# Shaping a nanobody against a Lactococcus MmcQ-like protein

The target is an MmcQ-like protein from Lactococcus, possibly a single domain of it. The binder, a 125-residue nanobody, meets a site made of two helical stretches and their adjoining loops.

Target: MIALIFEKNGQLMIDLKLKPEHGDEVRIYDGVFPGYHMNKTHWNTVVVNNTNLPYDGLIKMIEESNMLTTK

Starting binder: EVQLVESGGGLVEAGGSLRLSCVASGLTNRNLVMAWFRQVPGQEREFVSHIDKSFGIPYYADSVKGRFTISRDNAKNAMYLQMNELKPDDTAVYYCAAAPVRNVKIGNIWGYAFWGQGTQVTVSS

Predicted starting complex, target first:
């Protein structure tokens, strides 16, 4: 599973898998948290419409999650 | 011991360009966030720019977007700020700052534990 998309408190959330060190770094942005439903070491939650994470940063997170979750 | 050394400041006419460098040393076994801040005398330091180590994604304060370009060289533990279309309002001391990654939010000065001595940028009209 490359991504888990869900709604919480009226906000759109996406959980993405990263290497732990990369996850630690992206959590410096507002709206990026340890994984909500998933292993918190590798998974990260982005509040898609309420974050200062750059769009290109979100794209890179999706790319890495795809790489880590597929064969 | 973490040390940050800025260079590249100077006097330039409005519309001109400067390139700042920050080289970090003493980073043994530390995962640090690095960022540029600036300070006008009598004001608080303000966030300018950050580029992450993991993905190389730049992030800018609104006041400098489109004029400044940040980059990094991970092998040298160096961060660079290309400043184009400089304005008198960009006049400030520019600081390189670092923080443990788990202790900081990107624009929050209070999380940054390590600071360089600063390099003066002066933009004349």
């Amino acid at each position: 599973m490359i991504a888990l998309i869900f709604e919480k408190n009226g906000q759109l959330m996406i959980d993405l898998k990263l290497k732990p060190e990369h996850g630690d770094e992206v959590r410096i942005y507002d709206g990026v948290f340890p994984g909500y439903h998933m292993n918190k070491t590798h998974w990260n939650t982005v509040v898609v419409n309420n974050t200062n994470l750059p769009y290109d940063g979100l794209i890179k997170m999706i790319e890495e999650s795809n790489m880590l979750t597929t064969k | 011991e973490v040390q940050l050394v800025e260079s590249g400041g100077g006097l330039v006419e409005a519309g001109g360009s400067l390139r700042l460098s920050c080289v970090a040393s003493g980073l043994t076994n530390r995962n640090l966030v690095m960022a540029w801040f600036r300070q006008v005398p009598g004001q608080e330091r303000e966030f300018v720019s950050h580029i992450d180590k993991s993905f190389g994604i730049p992030y800018y304060a609104d006041s400098v977007k489109g004029r400044f370009t940040i980059s990094r060289d991970n092998a040298k533990n160096a961060m660079y700020l290309q400043m184009n279309e400089l304005k008198p309002d960009d006049t400030a001391v520019y600081y390189c700052a670092a923080a443990p990654v788990r202790n900081v939010k990107i624009g929050n000065i209070w999380g940054y534990a390590f600071w360089g001595q600063g390099t003066q940028v002066t933009v004349s009209s």

All structures here are computer models, and the binding outcomes drawn from them are predictions, not measurements. Residues are numbered sequentially along each chain, without an antibody numbering scheme. Each trial makes swaps in the template, the best design so far, and is compared with it.

## The CDR2 face and its surroundings

Trial 1, p.Phe55Met + p.Ile57Val, is predicted to weaken binding greatly. In the template's CDR2, Phe55 rests against target His22, Val26, Lys60 and Glu64, while Ile57 covers target Pro54, Asp56, Gly57 and Lys60. Trading a rigid ring for a flexible chain and shortening its neighbor may loosen this patch, but the variant has no reliable pose to show it.

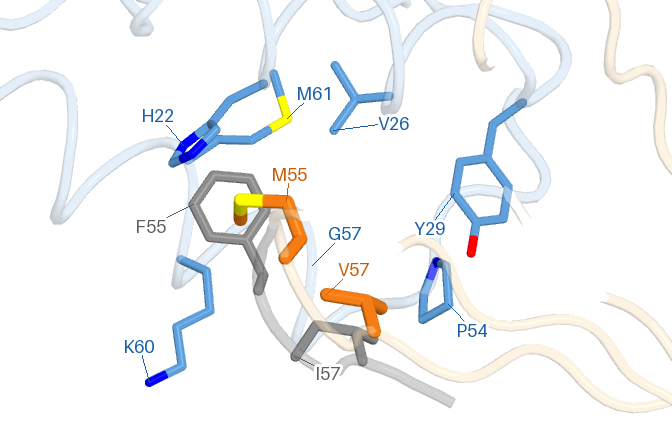
The swaps p.Phe55Met + p.Ile57Val, laid onto the template's pose near target His22, Val26, Pro54 and Lys60, with old side chains gray, new ones orange and target residues blue. Here and below, any dashes link polar atoms that lie close in one sampled model; the text follows the consensus of the predictions, so the two can differ.

With p.Val33Gly in trial 2, the modelled interaction gets weaker. Val33 in CDR1 leans on target Ile28, whereas glycine only grazes target Glu25. Binder Phe55 picks up contacts, but Ile57 slips off target Asp56 and Lys60, so removing this nonpolar support seems to unsettle CDR2.

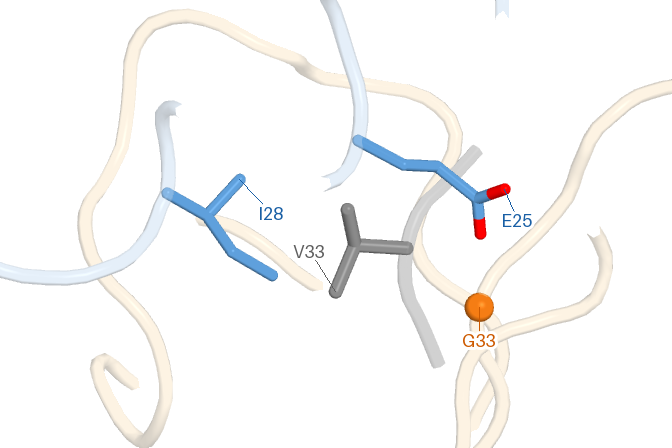
The swap p.Val33Gly beside target Glu25 and Ile28.

Trial 3 tests p.His50Ile + p.Phe55Thr, and predicted binding falls sharply. The pair replaces the CDR2 histidine lying against target Ile28 and puts a small polar side chain where Phe55 spans both helices. No dependable pose emerges, and either swap could be responsible.

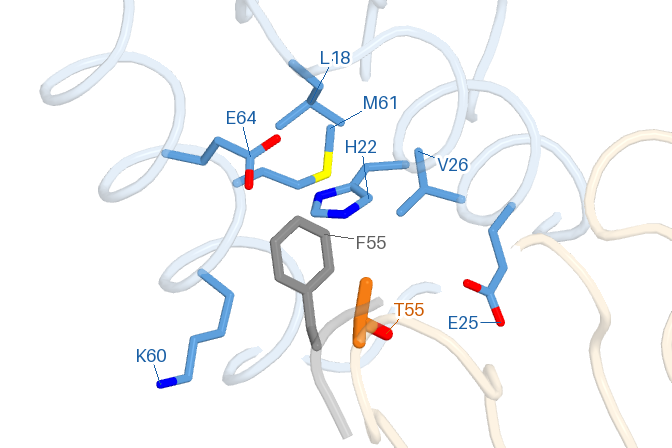
The swap p.Phe55Thr, laid onto the template's pose among target His22, Val26, Lys60 and Glu64.

In trial 4, p.Tyr59Ser + p.Ile106Val makes the modelled interaction much weaker. Tyr59 in CDR2 covers target Tyr29, Asn52 and Pro54. Ile106 in CDR3 touches target Ile28 and Tyr29 and shares a backbone hydrogen bond with the former. Shrinking both may leave Tyr29 poorly covered, though the variant's pose is too uncertain to tell.

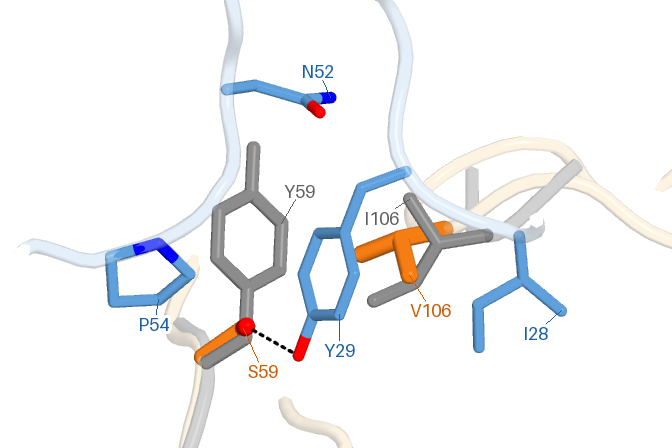
The swaps p.Tyr59Ser + p.Ile106Val near target Ile28, Tyr29, Asn52 and Pro54.

Trial 5, p.Asp52Thr + p.Phe55Leu, is predicted to strengthen binding and becomes the template. Binder Asp52 holds a negative charge close to target Glu25, and neutral threonine replaces that likely repulsion with a hydrogen bond. Leu55 keeps only His22 of the ring's packing partners, but its backbone bonds to target Glu25 and Lys60.

Around them, binder Asn31, His50 and Gly56 gain hydrogen bonds to target Glu21, Tyr29 and Lys60 respectively, while Val33 and His50 leave target Ile28. Charge relief is a plausible cause of the gain, although neither swap is tested alone.

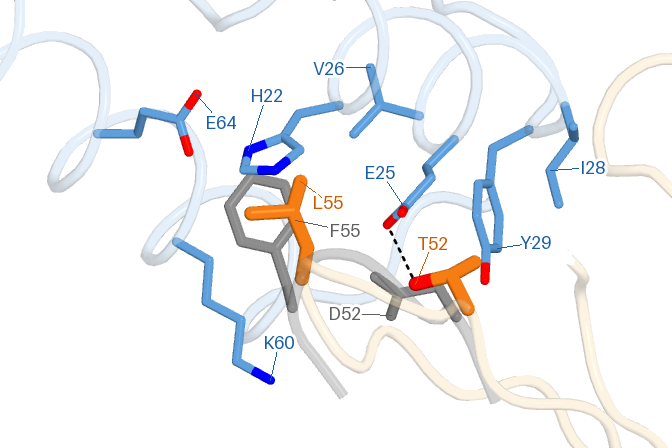
The swaps p.Asp52Thr + p.Phe55Leu with target His22, Glu25 and Lys60.

## CDR3 along target Ile28, Tyr29 and Asp30

Trial 6, p.Lys105Arg, leaves predicted binding essentially unchanged, and the template stays. Binder Lys105 bonds to the target's backbone in the starting design but has no stable partner in this template. Arginine finds none either.

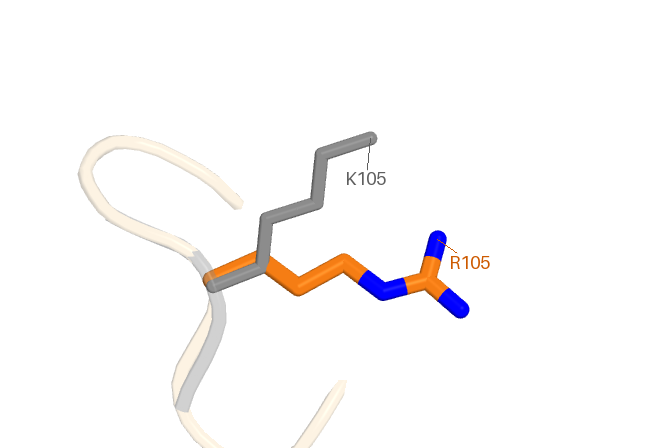
The swap p.Lys105Arg, with no target residue near enough to draw.

With p.Lys105Arg + p.Ile106Ala in trial 7, the modelled interaction gets stronger, and both swaps are carried forward. Arg105 now forms a salt bridge with target Asp30. Ala106 gives up packing on target Ile28, keeps touching Tyr29 and restores the backbone bond to Ile28 seen at the start. Since arginine alone makes no difference, the smaller neighbor probably lets CDR3 settle where the charges can pair.

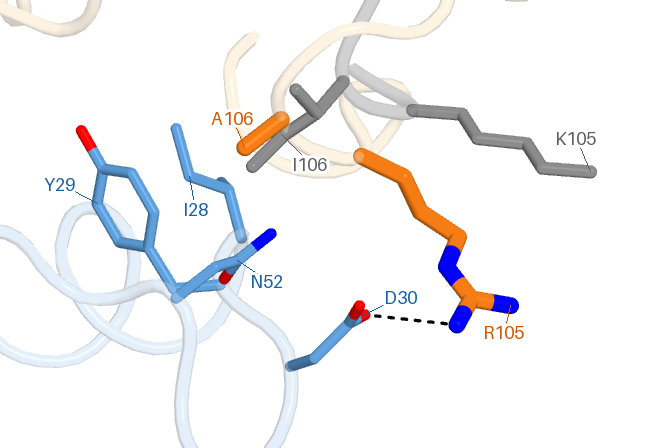
The swaps p.Lys105Arg + p.Ile106Ala beside target Ile28, Tyr29 and Asp30.

Trial 8 introduces p.Val101Ile + p.Ala106His, with a large predicted loss of binding. Binder residue 101 shifts from target Asp24 and Glu25 to Glu25 and Ile28. His106 hydrogen-bonds to target Asn52 but loses alanine's backbone bond and its contact with Tyr29. The ring may be too bulky for a close approach, though the other swap could share the cost.

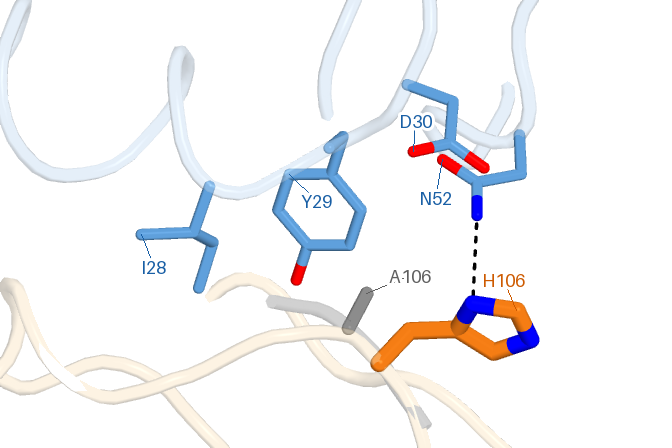
The swap p.Ala106His near target Ile28, Tyr29, Asp30 and Asn52.

Trial 9, p.Leu55Phe + p.Ala106Ile, is predicted to weaken binding. Both starting residues return and pack more widely, with Phe55 reaching target Leu18, Val26, Met61 and Glu64, and Ile106 lying against target Ile28. However, the backbone bonds from binder residues 56 and 106 disappear, along with the Arg105 salt bridge. The extra bulk apparently fails to repay those losses.

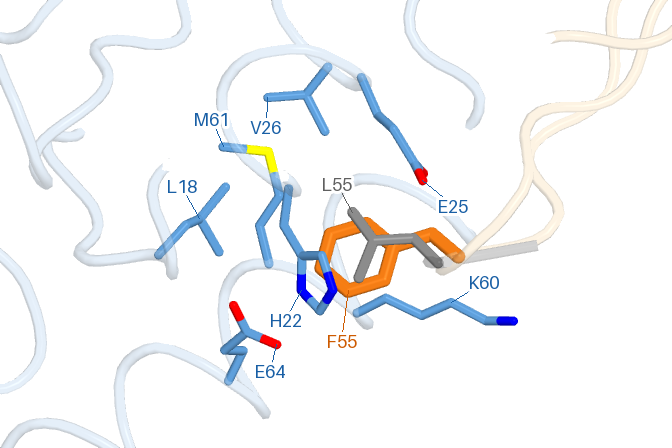
The swap p.Leu55Phe among target Leu18, His22, Val26, Lys60, Met61 and Glu64.

## The patch around target Tyr29 and Asn52

In trial 10, p.Tyr59Asn + p.Val104Trp leaves the modelled interaction far weaker. Binder Tyr59 packs against target Tyr29 and Pro54 and hydrogen-bonds to Asn52, while the shorter asparagine keeps only Pro54. In CDR3, Trp104 touches target Ile28 just as valine does. Lost cover over Tyr29 or crowding by tryptophan could each contribute.

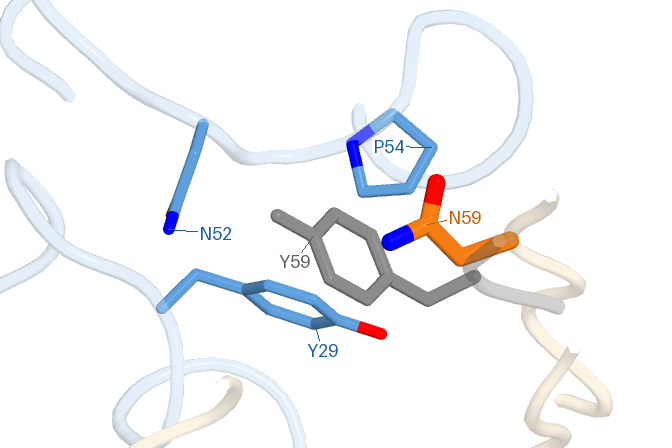
The swap p.Tyr59Asn facing target Tyr29, Asn52 and Pro54.

Trial 11 pairs p.Lys53Met + p.Ala106Tyr, and predicted binding drops steeply. In CDR2, lysine and methionine alike only brush target Glu25, although the swap removes a positive charge near that acid. Tyr106 loses the backbone bond and makes only glancing contact with target Ile28 and Asn52, while binder Val104 comes away from Ile28. This again suggests limited room at 106, without isolating it.

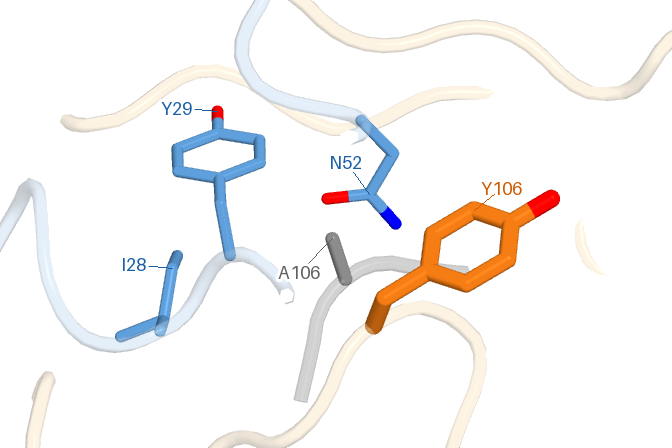
The swap p.Ala106Tyr near target Ile28, Tyr29 and Asn52.

With p.Tyr59Leu + p.Val104Ile in trial 12, the modelled interaction holds about level, and the template is kept. Leu59 stays against target Tyr29 but loses Pro54 and the bond to Asn52. Ile104 maintains contact with target Ile28. New contacts from binder Ile57 and Ala106 may compensate, so the tyrosine's hydrogen bond appears dispensable in this combination.

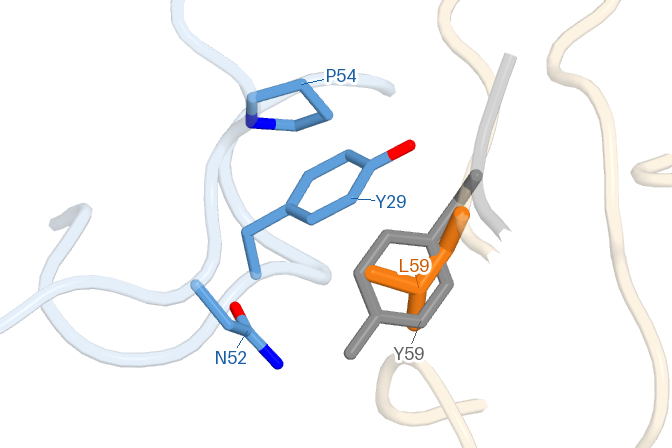
The swap p.Tyr59Leu alongside target Tyr29, Asn52 and Pro54.

Trial 13, p.Tyr59Ile, is predicted to weaken binding severely. Isoleucine touches target Tyr29 and Asn52, losing Pro54 and the hydrogen bond, and its neighbors gain the same contacts as in trial 12. The contacts do not explain the gap between these trials. Branching next to the backbone may fit poorly here, or Ile104 may offset a cost in the leucine variant.

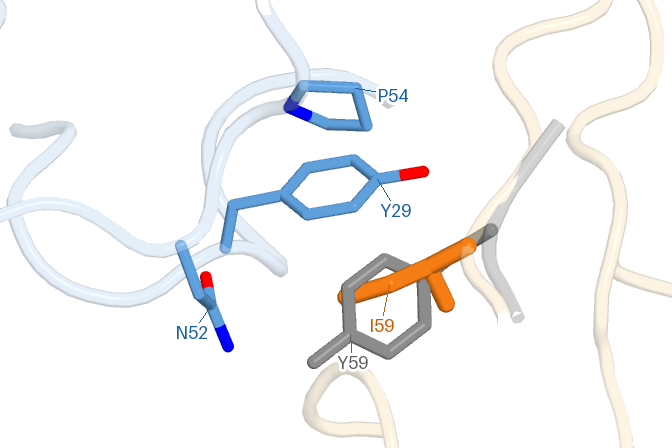
The swap p.Tyr59Ile with target Tyr29, Asn52 and Pro54.

## The CDR2 tip between target Glu25 and Lys60

Trial 14 makes the swap p.Ser54His, and the modelled interaction gets stronger, giving a new template. Binder His54 gives up serine's side-chain bond to target Glu25 but keeps the backbone bond, and it packs against Glu25 as well as His22. Binder Asn31 gains hydrogen bonds to target Glu25 and the backbone of Glu21. The polar ring seems to add cover while another residue takes over bonding to the acid.

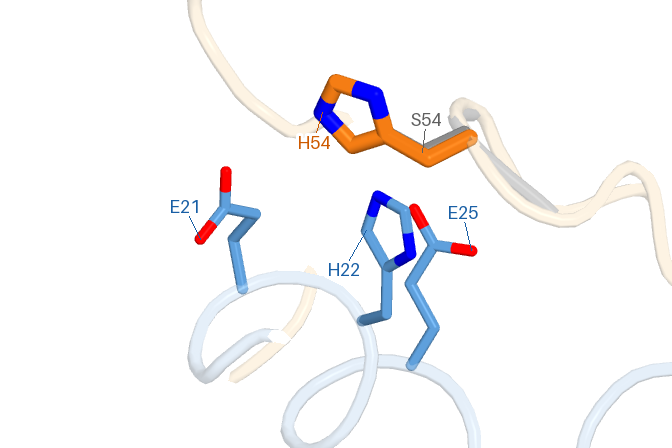
The swap p.Ser54His beside target Glu21, His22 and Glu25.

In trial 15, p.Thr28Gly + p.Gly56Leu makes little predicted difference and is not retained. Binder position 28, in CDR1, has no lasting target contact in either form. Position 56 bonds to target Lys60 through its backbone, which leucine can do as well as glycine.

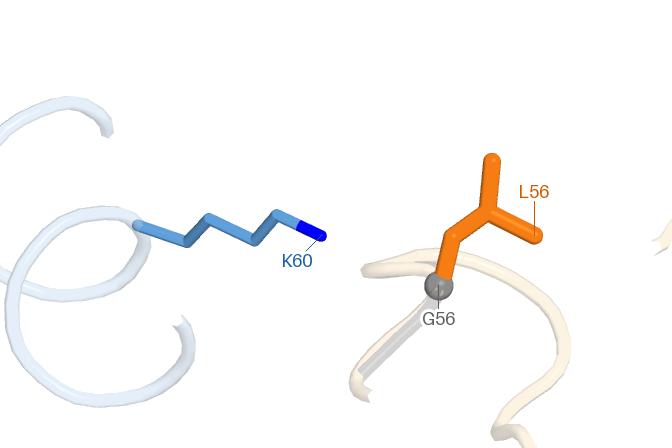
The swap p.Gly56Leu next to target Lys60.

Trial 16, p.Leu55Asn, is predicted to weaken binding. Asparagine keeps leucine's contacts and adds hydrogen bonds to target Glu25 and the backbone of His22, but binder Gly56 loses its bond to Lys60. An amide must shed water to enter this partly nonpolar spot, which may cost more than the new bonds return.

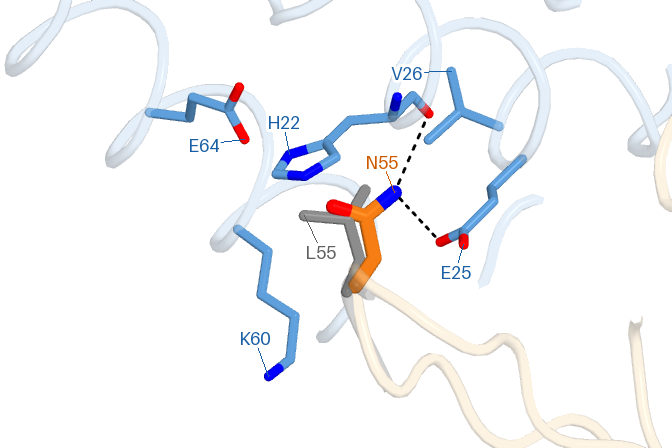
The swap p.Leu55Asn among target His22, Glu25, Val26 and Lys60.

With p.Thr52Asn + p.Ile57Leu in trial 17, the modelled interaction gets weaker. The binder's new Asn52 touches target Glu25 without threonine's hydrogen bond, and Leu57 gains a backbone bond to target Tyr29 but leaves Pro54. Binder His50 and Gly56 also lose their hydrogen bonds. These modest changes of shape seem to shift CDR2, though their separate effects are unknown.

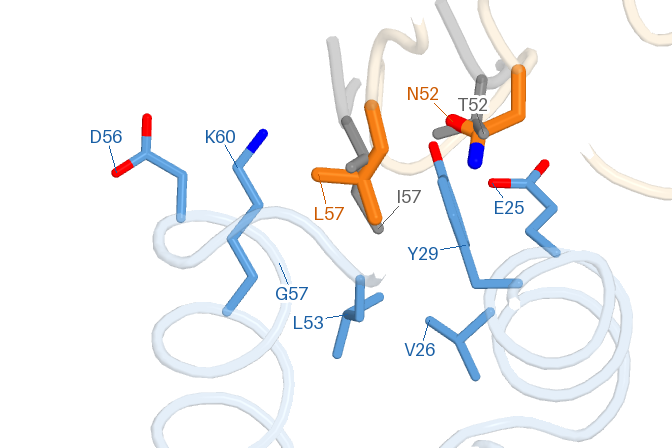
The swaps p.Thr52Asn + p.Ile57Leu near target Glu25, Tyr29, Gly57 and Lys60.

## What the target wants from a binder

The best design comes from trial 14 and carries p.Asp52Thr + p.Ser54His + p.Phe55Leu + p.Lys105Arg + p.Ile106Ala. Its interface is modelled with confidence, and it is predicted to bind far more strongly than the start.

Final binder: EVQLVESGGGLVEAGGSLRLSCVASGLTNRNLVMAWFRQVPGQEREFVSHITKHLGIPYYADSVKGRFTISRDNAKNAMYLQMNELKPDDTAVYYCAAAPVRNVRAGNIWGYAFWGQGTQVTVSS

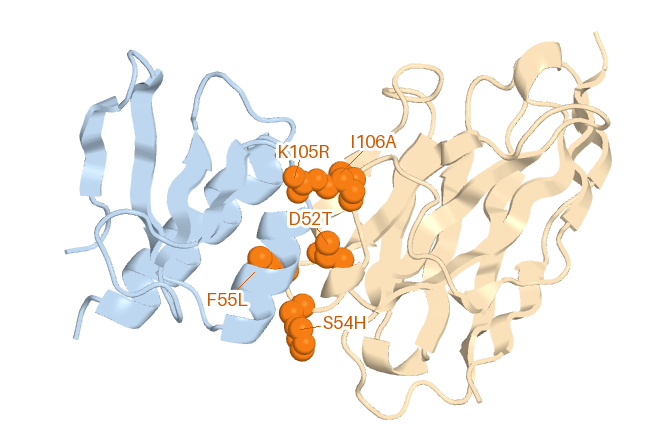
The final complex, with the target pale blue, the binder pale orange and side chains that differ from the start as orange spheres.

Around target His22 and Glu25, the predictions favor a neutral hydrogen-bond donor at binder 52 (threonine), a polar ring at 54 (histidine) and a medium nonpolar side chain at 55 (leucine). Binder Asn31 supports this group, and the backbone at 55 and 56 holds target Lys60. Over target Tyr29 and Pro54, the favored cover is Ile57 and Tyr59, with His50 bonding to Tyr29.

In CDR3, the models favor positive charges facing the target's acids: Arg102 at Asp24 and Arg105 at Asp30. Val101 and Val104 supply compact packing, and a small residue at 106 appears to help the backbone pair with target Ile28.

The predictions argue against glycine at binder 33, asparagine at 55 and isoleucine at 59. Less certainly, because the evidence comes from paired swaps, they disfavor an acid at 52, short polar residues at 59 and large rings at 104 or 106. Added bulk or hydrogen bonds tend not to pay when they displace the existing backbone bonds.